# Tuning a nanobody against a Clostridium flavodoxin domain-containing protein

The target is a flavodoxin domain-containing protein from Clostridium, possibly just one domain of it: MGGDLVKKLLLFISSYEGEKSNSYYIANYIEKKLLGKVECTKILLSDKVIDGIKDKVRKCDNVIFITSLRKDEFNRISKMFLEAIREENKNKEHNKEIKFSAILNGDVEVLSGVEKIEKLLENCMEICNKKYIVWQKGIGVLAKLNLWESGLENNALEYDQLEIELEMFCQDIVNEKRYHHNSFAIPKKGSGFFKFINNKIKQFT

The starting nanobody, numbered sequentially rather than by an antibody scheme: QVQLQESGGGLVQPGGSLRLSCAASGTDYPLLYMGWYRQAPGKERELVASIFRNGYILYAESVEGRFTISRDNVKNTLYLQMNSLKPEDTAMYYCRDYSTFSWGQGTQVTVSS

All structures and binding outcomes here are computed predictions, not laboratory measurements.

## Round 1

Q: What does Ile57Phe/Arg96Tyr/Phe101Asn do to the starting nanobody, our first baseline?

A: Predicted affinity is far lower, and the model finds no convincing way to dock the variant. In the baseline, Arg96 forms salt bridges with target Glu118 and Glu122, Phe101 lies against a patch including target Leu121, Met125 and Trp135, and Ile57 has no steady partner. Losing both charge pairing and hydrophobic contact probably hurts, though the blame cannot be divided.

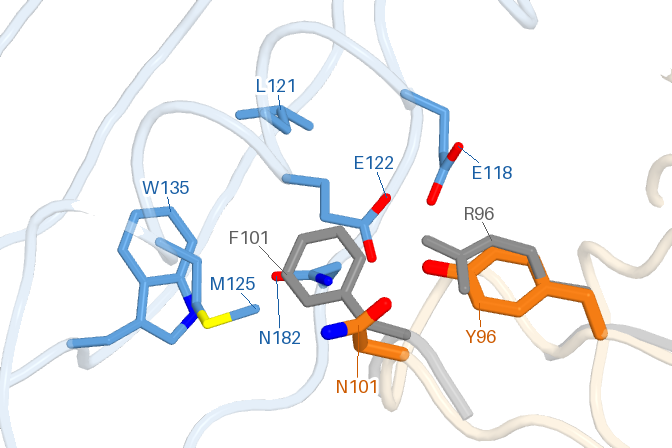
Phe101Asn and Arg96Tyr overlaid on the baseline pose, with old side chains gray, new ones orange, and target residues including Glu118, Glu122 and Met125 blue. In every panel, a dashed line is a polar contact in that particular model; the description keeps to bonds found in a majority of the models.

## Round 2

Q: How does Arg96Tyr/Tyr98Glu fare?

A: It comes out far behind in the prediction, with no reliable placement. Arg96 loses its charge, and the Tyr98 ring, which rests on target Glu118 and Phe184, becomes an acid. The CDR3 loop may now repel the target's glutamates.

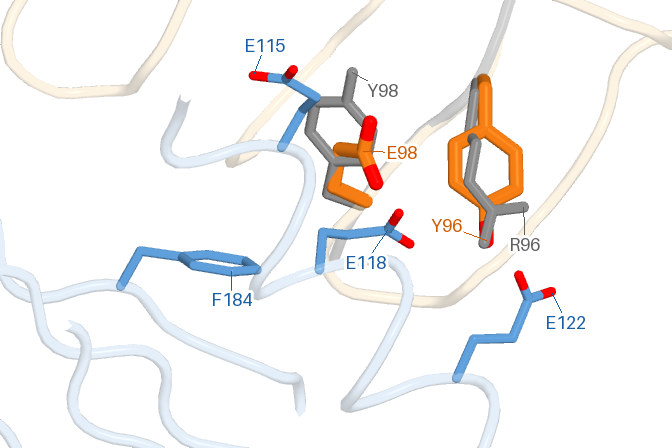
Tyr98Glu and Arg96Tyr overlaid on the baseline pose, near target Glu115, Glu118, Glu122 and Phe184.

## Round 3

Q: What happens with Tyr98Phe/Ser99Gly?

A: The pair is expected to enhance affinity greatly, and becomes the baseline. Phe98 keeps the tyrosine's contacts and adds target Val114, while Gly99 preserves the backbone hydrogen bonds to target Asn182. The nanobody also shifts: its Leu47 reaches target Leu111 and hydrogen-bonds through its backbone to target Glu115. Shedding the hydroxyl may suit the nonpolar valine, and glycine may let the loop settle, but neither substitution is tested alone.

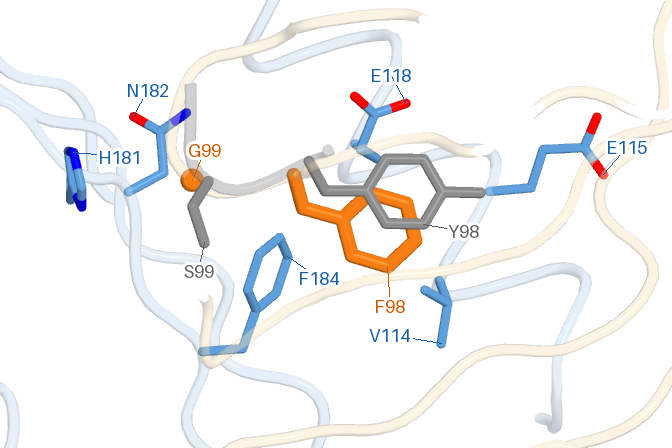
Tyr98Phe and Ser99Gly beside target Val114, Glu118, Asn182 and Phe184.

## Round 4

Q: What is the effect of Arg53Ser in CDR2?

A: Predicted affinity is lower, so the baseline stands. Arg53 forms a salt bridge with target Glu165 and leans on target Met168. Serine trades these for a hydrogen bond to target Gln161, apparently a poor exchange for a long, positive side chain facing an acid.

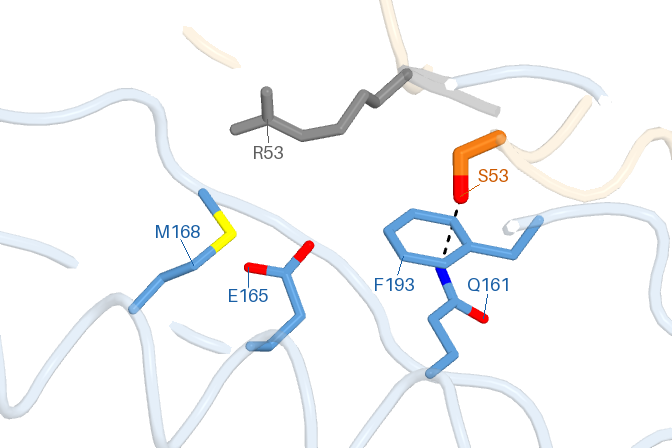
Arg53Ser with target Gln161, Glu165 and Met168.

## Round 5

Q: And Tyr33Asp, in CDR1?

A: This variant is more likely to bind, by the model, and is carried forward. Tyr33 hydrogen-bonds to target Glu165 and covers target Ser183 and Phe184, whereas aspartate hydrogen-bonds to the Phe184 backbone. The binder's Arg53 also gains packing against target Gln161 and Glu165 and a hydrogen bond to the backbone of target Asn182. The smaller residue may give that arginine room.

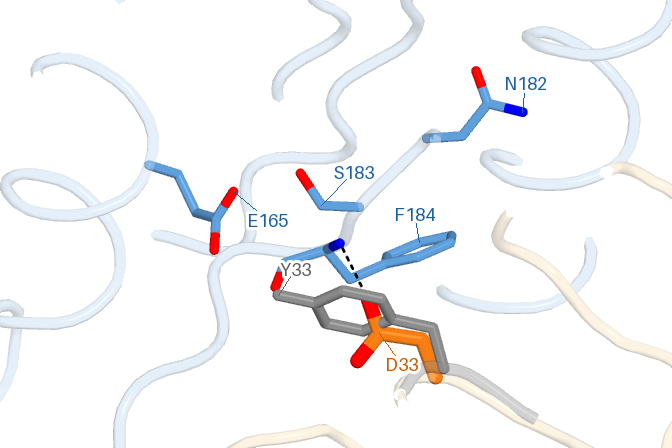
Tyr33Asp next to target Glu165, Asn182, Ser183 and Phe184.

## Round 6

Q: Where does Tyr29Glu leave the design?

A: Behind the baseline in the prediction. Tyr29 rests against target His181, which glutamate only grazes, and the binder's Arg53 loses its packing with target Glu165 and its bond to target Asn182. A small acid seems to offer the histidine less surface than a ring does.

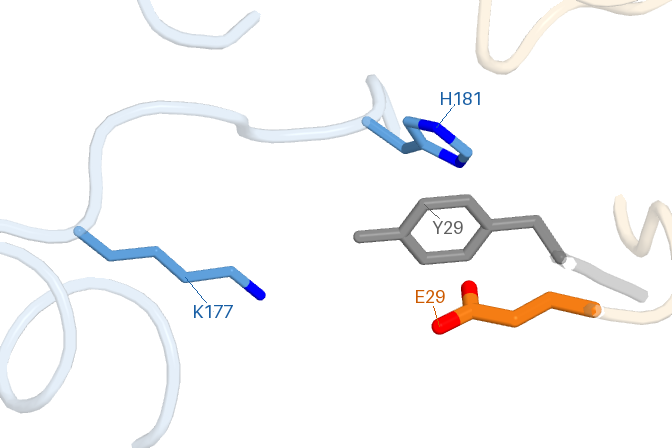
Tyr29Glu near target Lys177 and His181.

## Round 7

Q: What comes of Tyr29Arg/Gly55Asp/Tyr56Val?

A: Predicted affinity is higher, and all three substitutions enter the baseline. Arg29 keeps the packing against target His181 and adds a hydrogen bond to it. Val56 touches target Ile186 and Lys188 where tyrosine touched Ile186 and Lys189, and Asp55, like glycine, has no lasting contact. Arginine's reach and polar tip plausibly help, but the credit belongs to the set.

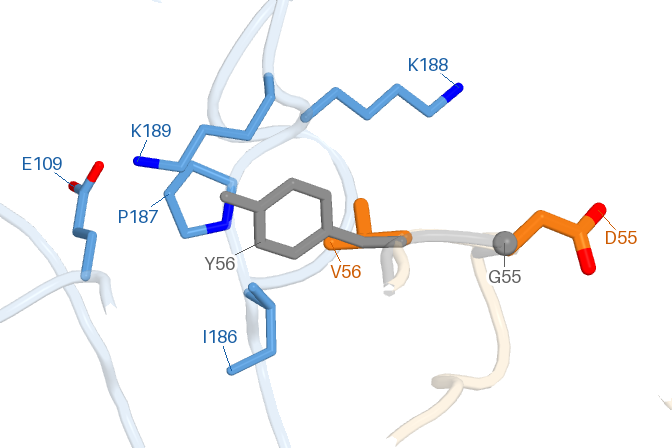
Tyr56Val and Gly55Asp beside target Ile186, Lys188 and Lys189.

## Round 8

Q: How does the model respond to Arg96Asn?

A: It expects the substitution to reduce affinity sharply, so arginine stays. The salt bridges to target Glu118 and Glu122 vanish, and the short, neutral asparagine scarcely reaches Glu118. As a lone substitution, this suggests that polarity cannot stand in for length and positive charge against this acidic helix.

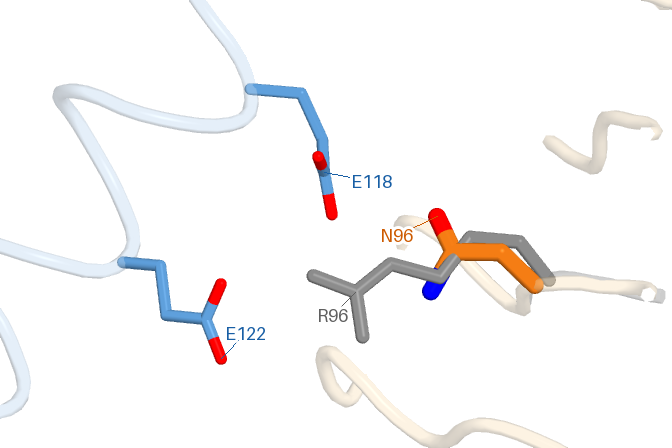
Arg96Asn facing target Glu118 and Glu122.

## Round 9

Q: What does Leu58Tyr change?

A: The variant comes out far behind in the prediction and is dropped. Leu58 sits against target Leu111. Tyrosine instead meets target Val114, Ile186 and Lys189 and hydrogen-bonds to the backbone of target Pro187, while the binder's Leu47 loses Val114. The ring may disturb a snug aliphatic fit, although the contacts do not explain so large a loss.

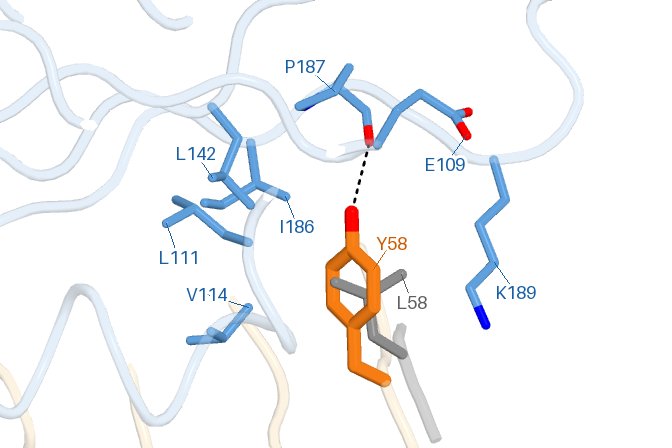
Leu58Tyr among target Leu111, Val114, Ile186, Pro187 and Lys189.

## Round 10

Q: What about Arg53Lys/Phe101Trp?

A: By the model, this design is much less likely to bind than the baseline. Lys53 keeps the salt bridge to target Glu165 but loses arginine's contacts with target Ser183 and the Asn182 backbone. Trp101 retains phenylalanine's partners and adds target Glu118 and Trp135, yet the binder's Phe98 loses its backbone hydrogen bond to Asn182. Either lysine's more limited hydrogen bonding or tryptophan's bulk could be responsible.

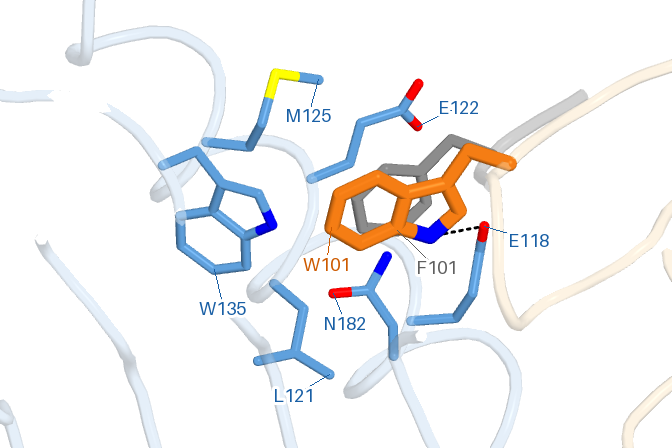
Phe101Trp with target Glu118, Leu121, Met125 and Trp135.

## Round 11

Q: How does Phe101Leu compare with the baseline?

A: Its predicted affinity is lower. Leucine still touches target Glu122 and Met125 and picks up Glu118, but it lets go of target Leu121 and Asn182. The binder's Phe98 and Gly99 also lose backbone hydrogen bonding to Asn182. The phenyl ring probably both fills this patch and steadies CDR3.

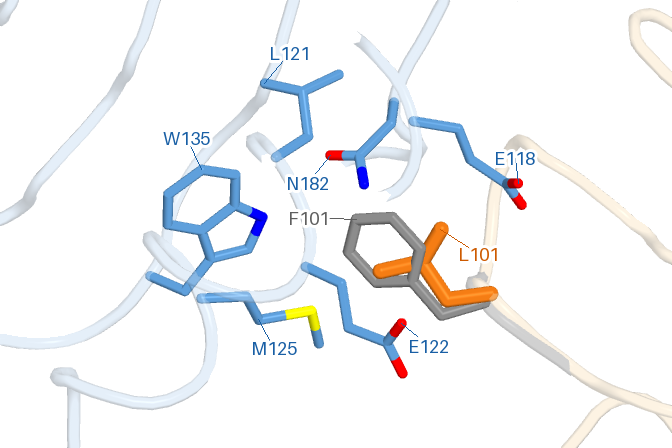
Phe101Leu with target Leu121, Glu122, Met125 and Asn182.

## Round 12

Q: What follows from Phe52Tyr/Tyr59Arg?

A: The pair is expected to reduce affinity and is not kept. Tyr52 meets the same target residues as phenylalanine, Val114, Phe184 and Ile186, and either residue at 59 only brushes target Leu111. However, the binder's Leu47 and Phe98 both lose Val114, and Phe98 loses its bond to target Asn182. A hydroxyl may sit badly on this greasy surface, but Arg59 could also contribute.

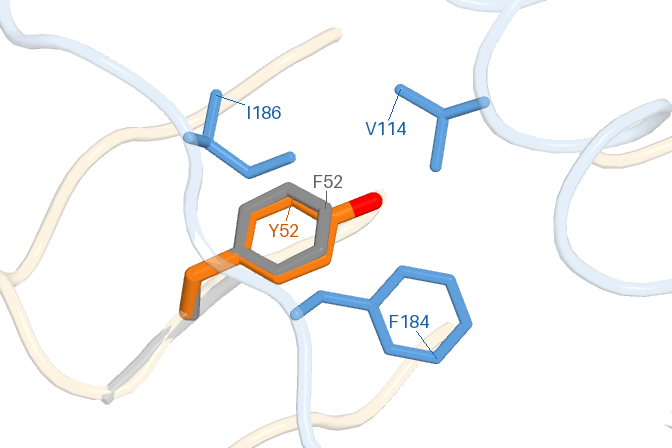
Phe52Tyr against target Val114, Phe184 and Ile186.

## Round 13

Q: What if Asp33Tyr restores the original residue?

A: The reversal falls behind in the prediction, so aspartate remains. Tyrosine recovers its contacts with target Glu165, Ser183 and Phe184 but lacks the hydrogen bond to the Phe184 backbone, and the binder's Arg53 loses packing against target Gln161, Glu165 and Ser183. As in round 5, the ring appears to compete with that arginine for space.

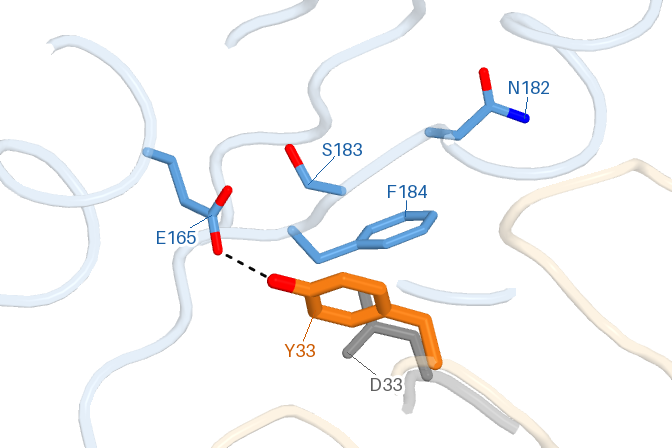
Asp33Tyr next to target Glu165, Ser183 and Phe184.

## Round 14

Q: How does Tyr59Asp/Thr100Ala turn out?

A: The model finds it less likely to bind than the baseline. Before and after, position 59 hardly meets target Leu111, and position 100 only skims target His181 and Asn182. The direct contacts therefore explain little. The effect may be indirect, since the binder's Asn54 loses target Gln161 and its Phe98 loses the bond to Asn182.

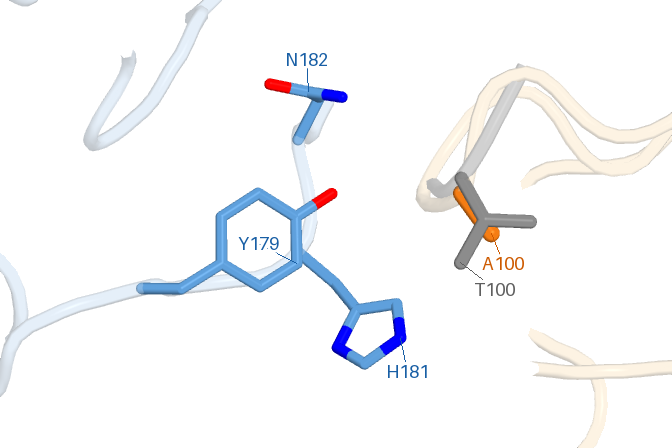
Thr100Ala near target Tyr179, His181 and Asn182.

## Round 15

Q: What is the verdict on Asp33Thr/Leu58Tyr/Gly99Tyr?

A: Predicted affinity is far below the baseline's, and no trustworthy complex emerges. The substitutions replace the residues that engage the target's Phe184 backbone, Leu111 and Asn182, respectively. Leu58Tyr is already very costly alone, and a ring at 99 may crowd the close backbone pairing, but the individual effects here are unknown.

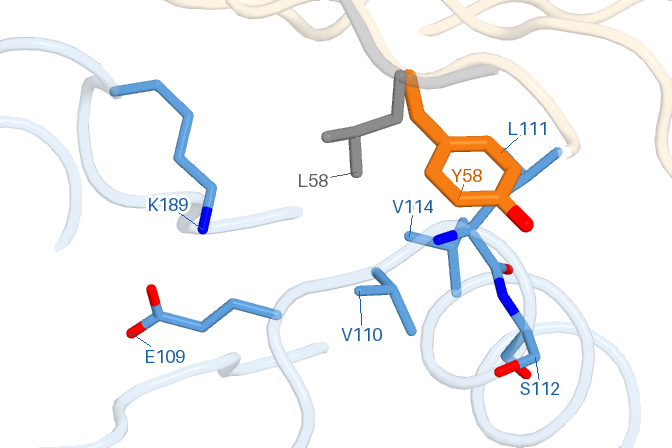
Leu58Tyr overlaid on the baseline pose, near target Leu111, Val114 and Lys189.

## Round 16

Q: What does Tyr59Phe do?

A: Predicted affinity is essentially unchanged, and the baseline keeps tyrosine. Both rings make only glancing contact with target Leu111, so the hydroxyl seems to matter little.

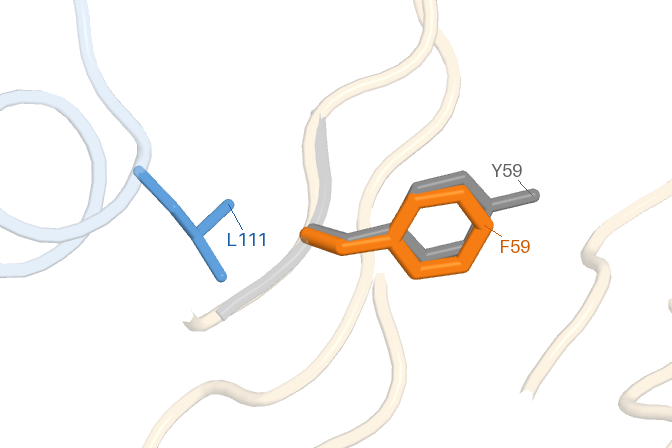
Tyr59Phe beside target Leu111.

## Round 17

Q: What happens with Arg96Gly?

A: It is expected to reduce affinity greatly, and the model cannot place the variant with confidence. Glycine leaves nothing to pair with target Glu118 and Glu122. Together with the asparagine and tyrosine variants, this suggests that those salt bridges anchor the complex.

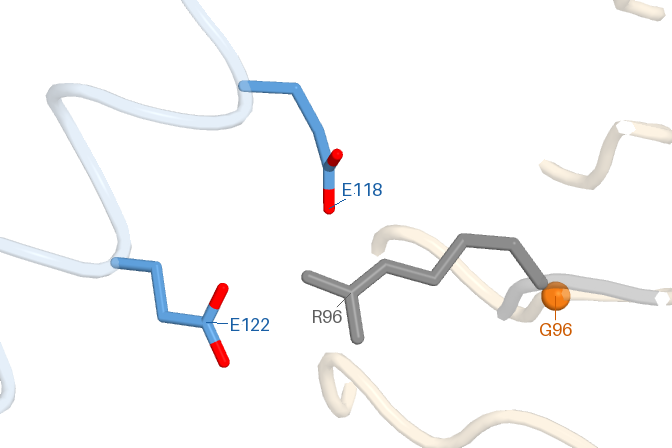
Arg96Gly overlaid on the baseline pose, facing target Glu118 and Glu122.

## The final design

The best design is the baseline from round 7, which carries Tyr29Arg/Tyr33Asp/Gly55Asp/Tyr56Val/Tyr98Phe/Ser99Gly. It comes out far ahead of the start in the prediction, with a confidently modelled interface.

Its sequence: QVQLQESGGGLVQPGGSLRLSCAASGTDRPLLDMGWYRQAPGKERELVASIFRNDVILYAESVEGRFTISRDNVKNTLYLQMNSLKPEDTAMYYCRDFGTFSWGQGTQVTVSS

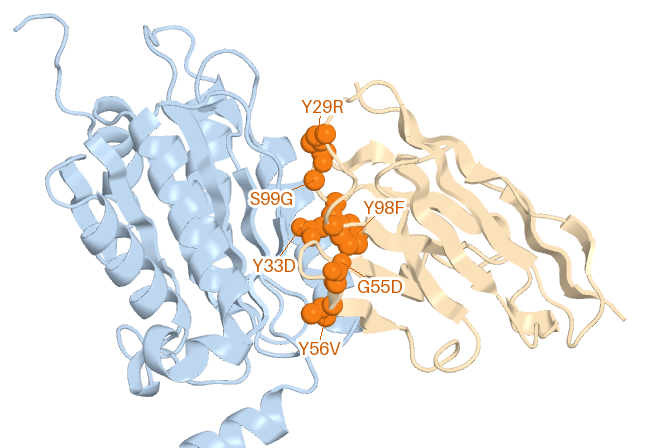
The final complex, with the target pale blue, the nanobody pale orange and the side chains that differ from the start as orange spheres.

## What this target wants from a binder

The predictions favor arginines facing the target's acidic helices: binder Arg96 against target Glu118 and Glu122, and binder Arg53 against target Glu165. Every variant lacking Arg96 falls far behind. At binder position 33 they prefer aspartate to tyrosine, probably because it bonds to the target backbone while leaving Arg53 room.

They also favor closely sized hydrophobic side chains. Binder Phe52 and Phe98 cover target Val114 and Phe184, binder Phe101 covers target Leu121 and Met125, and binder Leu47 and Leu58 meet target Leu111. Binder Phe98 and Gly99 hold target Asn182 through their backbones, and loss of the Phe98 bond recurs among the variants that fall behind. Target His181 appears to suit a large partner at binder position 29, such as arginine or tyrosine.

The substitutions to avoid, by the model, are glutamate at 29, serine at 53, tyrosine at 58 and leucine at 101. Tyrosine at 52, glutamate at 98 and tryptophan at 101 are suspect, though tested only in combination. Extra contacts from a larger side chain are no guarantee of higher predicted affinity, especially when its neighbors lose theirs.